User: The target is an anti-sigma factor antagonist from Nitrospinota.

Target sequence: MEKIHKEILGMMGKIDIDCRDEAGVVIIDLKGQMDVYNSGELQRLVDAYIARGLCRFVVNLEKVTYMDSSTISVFLHSLQKVQKLEGRFFLASITGAPKEVFDMAKLHEVFNVYDDVADAIDAHDS

Starting binder: MSELEEVRELIRKYEFLEGEQIELIRNLKKLRKKLKESGKDPKLYRIVAKLVEGNEKFLARQQMFIRMLRAEEAELQ

Folding the sequences together gives this model.
Amino acid sequence: MEKIHKEILGMMGKIDIDCRDEAGVVIIDLKGQMDVYNSGELQRLVDAYIARGLCRFVVNLEKVTYMDSSTISVFLHSLQKVQKLEGRFFLASITGAPKEVFDMAKLHEVFNVYDDVADAIDAHDS
Amino acid sequence: MSELEEVRELIRKYEFLEGEQIELIRNLKKLRKKLKESGKDPKLYRIVAKLVEGNEKFLARQQMFIRMLRAEEAELQ
């Protein structure tokens, strides 16, 4: 039991999530590692904002150092959900290992990705 | 908190995560089916298919851990 607990705990990434809204655009700042054990927090957060009538999002990935298929799946599910409401779900500031994942899987063909948050916010206004 | 209470708390936590994972996989499979039937976006279809595979691996590991916790719970009762 202890070895299995240790293995699971060692696989759980740590993520800090901060949110703000700016002129009807929800900005979600992520920091750390996104994985199967914490990606559901993002999905719940997006769902909560949608319930409040907000469907324009920017996810700031500047400080995200790792993400896996569960994280990408949550992004895609959120994108699909937001698009049904005629909203927009943008990603910003992808760097490091996450950028390599996006480039190899050609995820820029699926998601609107911006160099920084300011550009993504401006794009919501056009 | 007793050892039994600790195991039960872990079971509740990981069953909650399992439920979220099952629902996510269900939604991805619905999308995969739509993309296959439409034929519109073969690249997205391949991405989604790979996401289903990755998430199913995570689910299997989560389910095995829950089974082990349930076995420990039974030993402590």

All structures and binding effects here are computed from a predicted interface, not measured.

The first mutant is L44W. Binder L44, on helix 2, rests against target L76 and V110. What happens?

Expert: L44W is expected to reduce affinity. The mutant cannot be placed reliably on the target, so its contacts are unknown, though tryptophan may be too bulky here. The starting binder remains the template.

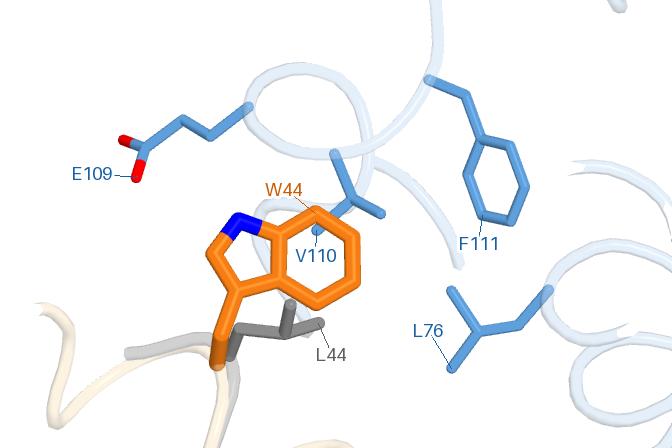
L44W overlaid on the template's pose, with the old side chain gray, the new one orange, and target L76, E109, V110 and F111 blue. Only one of the repeated predictions is pictured each time, with dashes for its possible hydrogen bonds; the text counts only contacts that most of the models share.

User: What about F58L? Binder F58, on helix 2, touches target V36, D68 and S70.

Expert: This is expected to enhance affinity greatly, and the mutant becomes the template. Leucine keeps the same partners, while binder Q21 reaches target V36 and binder N55 hydrogen bonds to the backbone of target S69. Some helix 1 contacts disappear, as does the closeness of like charges on binder K34 and target K84. The smaller side chain probably lets the helices seat better.

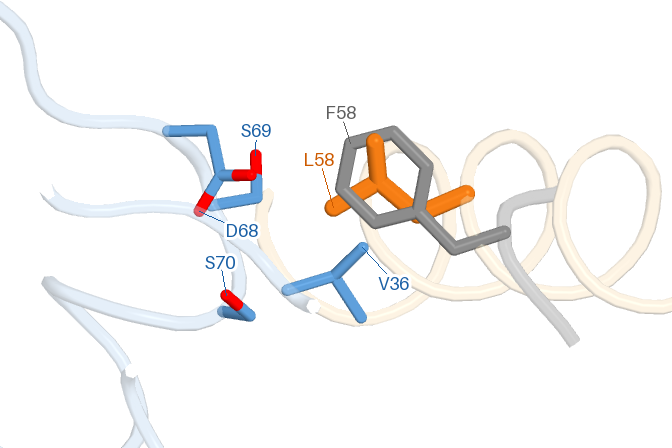
F58L beside target V36, D68, S69 and S70.

User: L58M then replaces that leucine, which meets target V36, D68 and S70. How does it fare?

Expert: A large reduction in affinity is expected, so L58 stays. Methionine holds target V36 and D68 but loses S70. Its longer, flexible chain may fit less snugly than branched leucine.

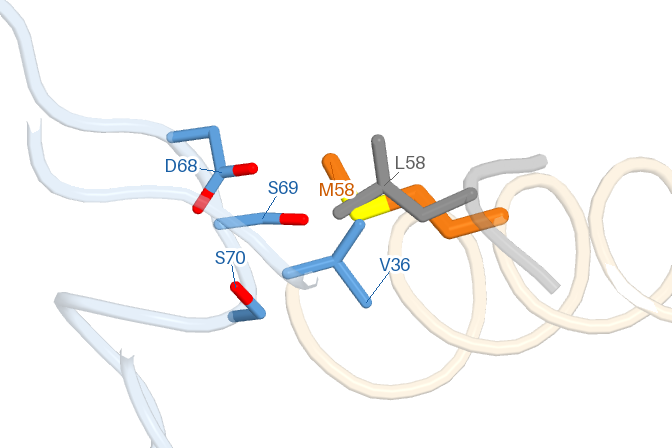
L58M beside target V36, D68, S69 and S70.

User: And K50W? Binder K50, on helix 2, has no consistent contact with the target.

Expert: K50W is expected to enhance affinity greatly and joins the template. Tryptophan lies against target I72, A105 and L107, probably burying a hydrophobic patch that lysine leaves open. Binder R46 also gains a hydrogen bond to the backbone of target A105 and a salt bridge with target E109.

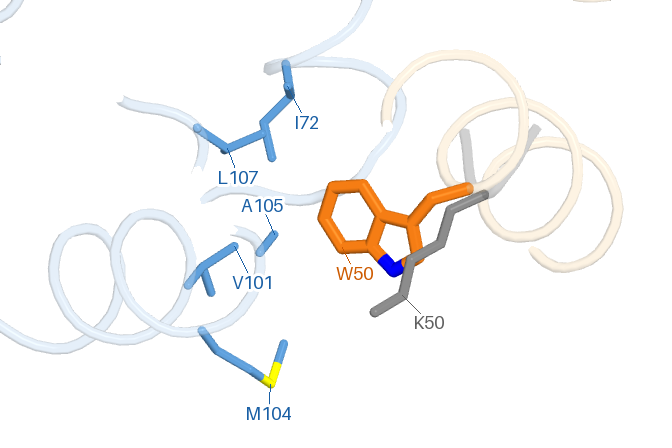
K50W among target I72, V101, A105 and L107.

User: Binder L58 now touches target V36, D68, S69 and S70. What does L58K do?

Expert: It is expected to reduce affinity sharply, and the template keeps leucine. Lysine forms a salt bridge with target D68 and retains V36, but loses S69 and S70. The charge pair probably cannot repay the cost of partly burying lysine where a compact hydrophobic residue fits.

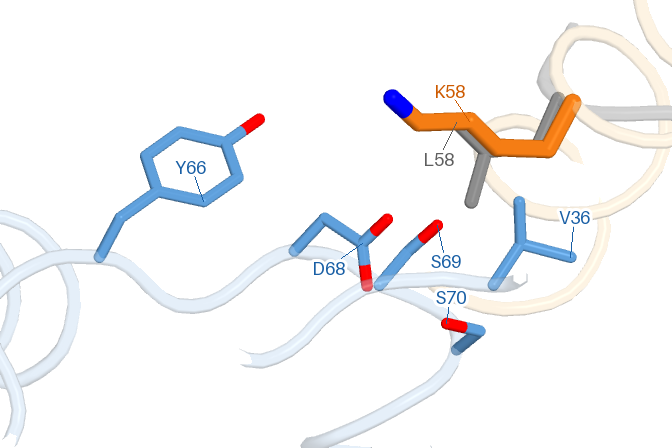
L58K near target V36, D68, S69 and S70.

User: Next is Y14T, on helix 1, where the tyrosine contacts target L9, M12 and Y37.

Expert: Affinity is expected to stay about the same, so the template is unchanged. Threonine only grazes target M12, but binder E3 gains contacts with target K3 and H5, and binder E6 hydrogen bonds to that histidine. These may offset the lost ring.

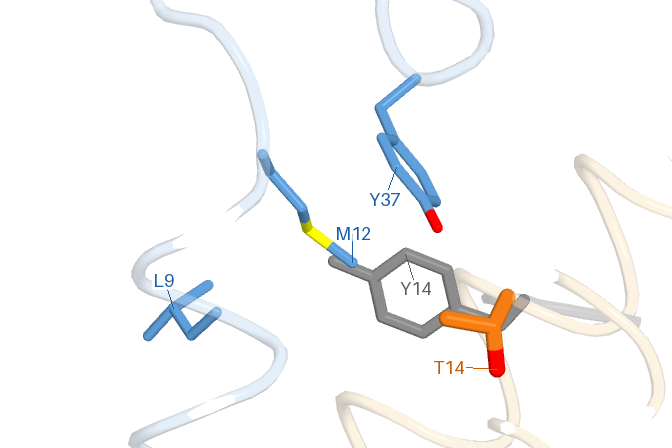
Y14T with target L9, M12 and Y37.

User: How about L31F? Binder L31, on helix 1, just brushes target L76 and Q80.

Expert: Little change in affinity is expected, and L31 stays. Phenylalanine leans on target Q80, a polar partner that probably offers the ring little hydrophobic burial.

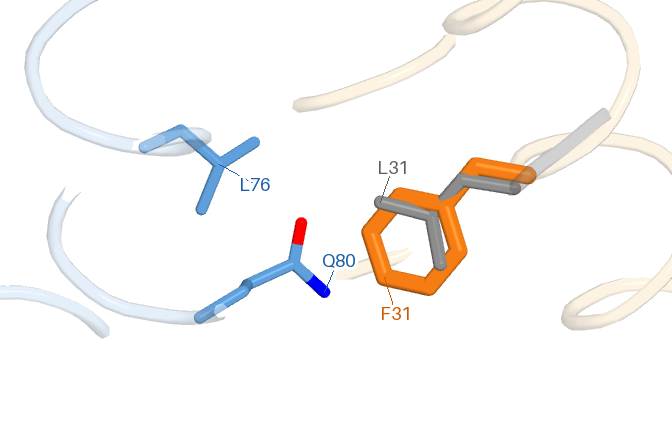
L31F with target L76 and Q80.

User: Binder E72, late in helix 2, touches target H5 and hydrogen bonds to it. What of E72D?

Expert: The mutation is expected to leave affinity much as it is and is not carried forward. Aspartate keeps both interactions with target H5, suggesting that either acid can reach it.

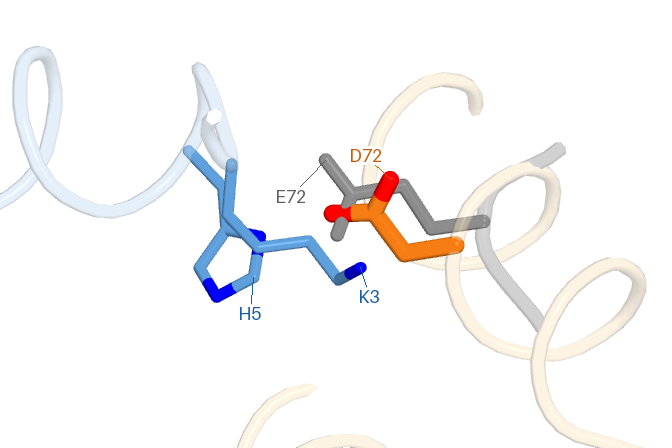
E72D near target K3 and H5.

User: And R46L? On helix 2, binder R46 bonds to the backbone of target A105 and pairs with target E109.

Expert: No real shift in affinity is expected, so R46 remains. Leucine makes no lasting target contact, but binder K43 takes over the salt bridge with target E109, which may compensate.

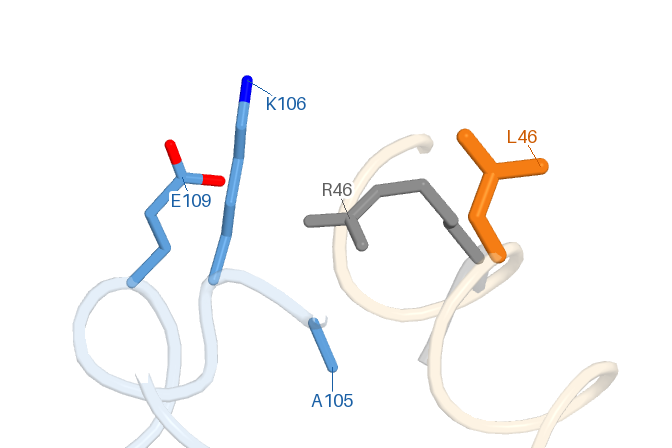
R46L near target A105, K106 and E109.

User: Binder L17, on helix 1, sits against target Y37. Does L17F matter?

Expert: Predicted affinity hardly moves, and the template keeps L17. Phenylalanine also meets target Y37, while binder Y14 loses target L9 and M12. The larger ring finds no new partner, which may be why it adds nothing.

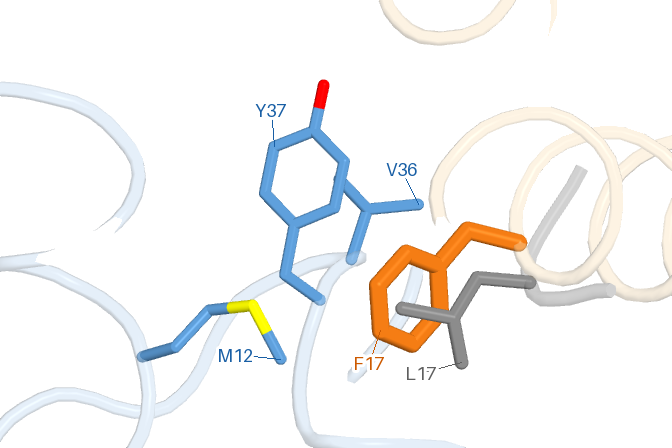
L17F with target M12, V36 and Y37.

User: What about I47F? Binder I47, on helix 2, contacts target L107 and V110.

Expert: This one is expected to reduce affinity, so I47 stays. Phenylalanine keeps those partners and adds target I72, but binder L44 loses target L76 and V110. The ring probably crowds its neighbor off that hydrophobic surface.

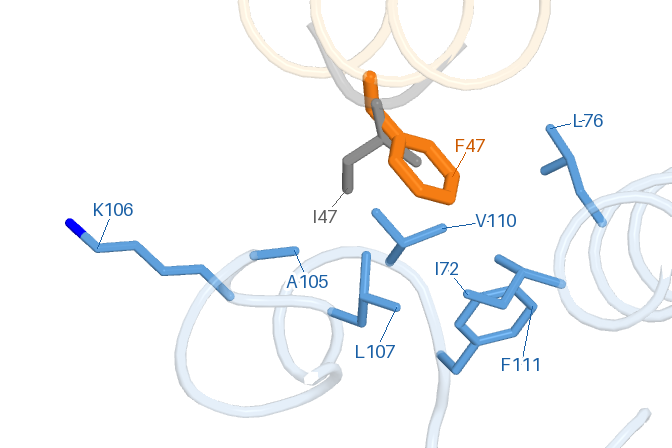
I47F among target I72, L76, L107 and V110.

User: Next is K43F, on helix 2, where the lysine lies against target E109.

Expert: Expected affinity is about level with the template's, which keeps K43. Phenylalanine contacts target K106 and V110 instead, while binder R46 loses its bonds to target A105 and E109. The gains and losses may cancel.

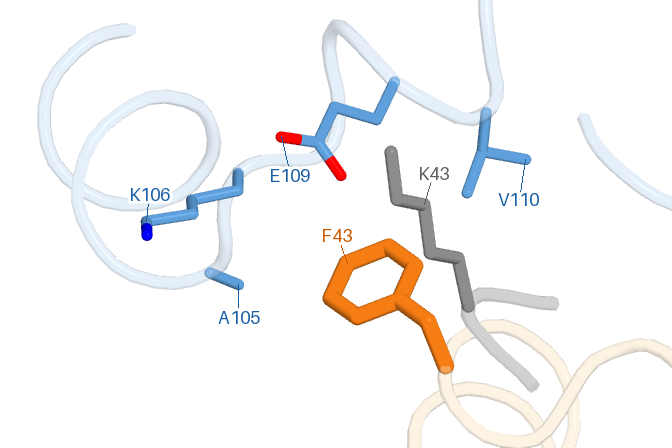
K43F near target A105, K106, E109 and V110.

User: E72L replaces the binder glutamate that hydrogen bonds to target H5. What follows?

Expert: Reduced affinity is expected, and E72 is retained. Leucine touches target M1 and gives up H5. Since aspartate keeps the hydrogen bond and is tolerated, that polar link seems useful in this template.

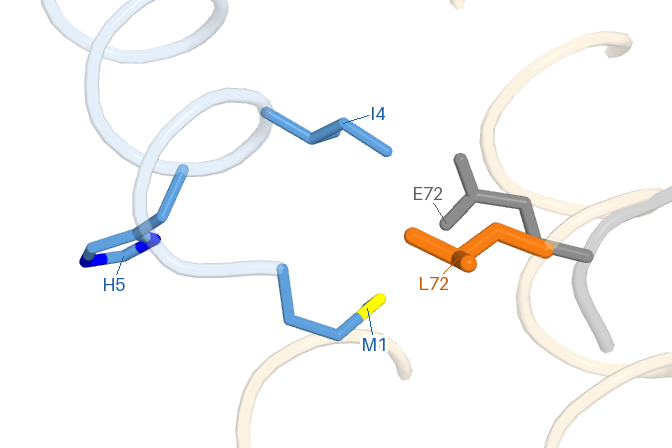
E72L with target M1, I4 and H5.

User: And K43N, at the binder lysine that touches target E109?

Expert: It is expected to make little difference to affinity and is not kept. Asparagine still meets target E109. With phenylalanine also tolerated, this position appears undemanding.

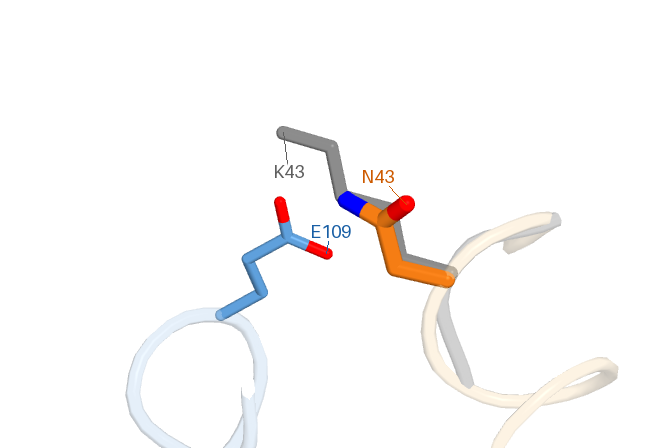
K43N beside target E109.

User: Binder L28, on helix 1, only skims target S73 and L76. What does L28Q do?

Expert: Affinity is expected to hold roughly steady, so L28 stays. Glutamine hydrogen bonds to target S73, but that may merely replace bonds both would make with water.

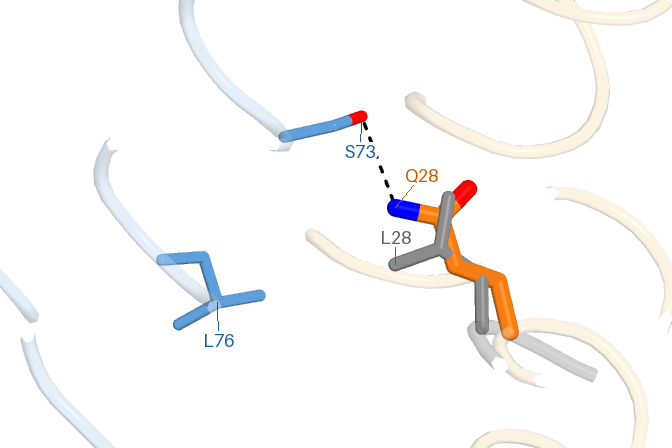
L28Q with target S73 and L76.

User: How about L24R? Binder L24, on helix 1, rests on target S73.

Expert: L24R is expected to enhance affinity, and this mutant becomes the template. Arginine touches both target S70 and S73, with no salt bridge predicted. Its long chain and polar tip probably suit this serine-lined surface better than leucine does.

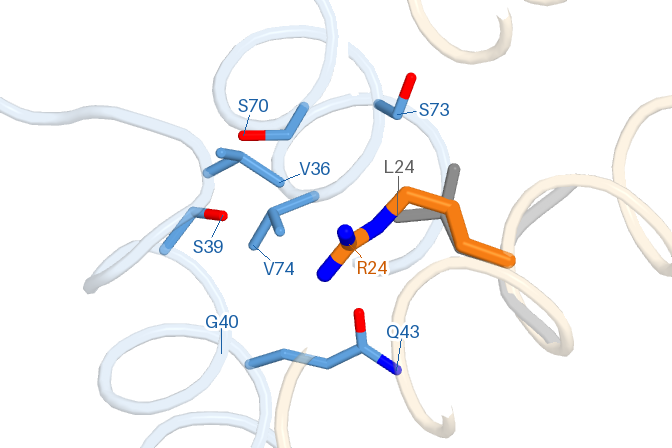
L24R among target V36, S39, Q43, S70 and S73.

User: What of Y14F? Binder Y14 still contacts target L9, M12 and Y37.

Expert: Essentially unchanged affinity is expected, and Y14 remains. Phenylalanine keeps target M12 and Y37 and trades L9 for I8. Given the similar outcome with threonine, neither tyrosine's hydroxyl nor its ring seems essential.

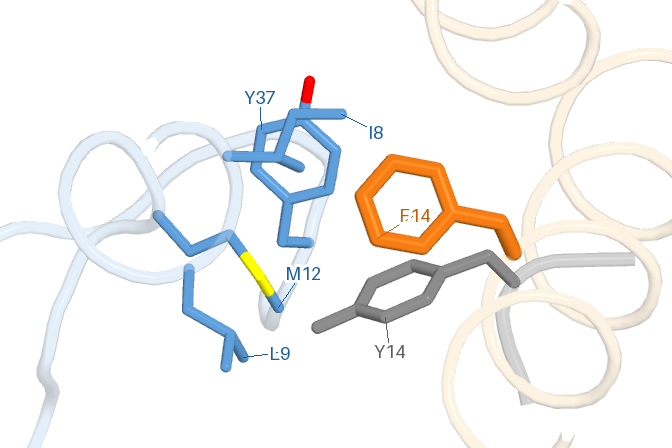
Y14F with target I8, L9, M12 and Y37.

User: Which design ranks best overall?

Expert: The binder carrying F58L+K50W+L24R, which is expected to have far higher affinity than the starting one.

Final sequence: MSELEEVRELIRKYEFLEGEQIERIRNLKKLRKKLKESGKDPKLYRIVAWLVEGNEKLLARQQMFIRMLRAEEAELQ

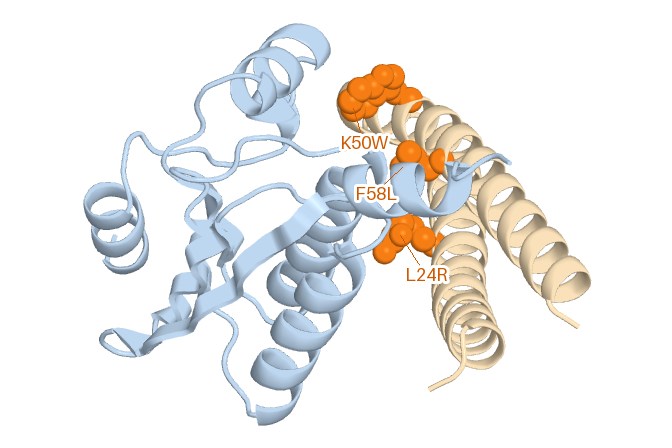
The final complex, with the target pale blue, the binder pale orange, and binder R24, W50 and L58 as orange spheres.

User: What does this target want from a binder?

Expert: The predictions favor a closely fitted hydrophobic face on binder helix 2. That means compact leucine at 58 against target V36 and D68 to S70, a broad tryptophan at 50 over target I72 and A105, and aliphatic side chains at 44 and 47 against target L76, L107 and V110.

Among polar residues, they favor arginine at binder 24, facing target S70 and S73. An acid is preferred to leucine at binder 72, although its bond to target H5 is not among the final contacts. Binder L51, N55, F65, M68 and L69 also line the modelled interface, and binder E20 pairs with target R44, but no mutant tests them.

Binder positions 14, 17, 28, 31, 43 and 46 accept the mutations tried without predicted gain. The predictions disfavor large rings at 44 and 47, and phenylalanine, methionine or lysine at 58, even when the substitution adds a contact or a salt bridge.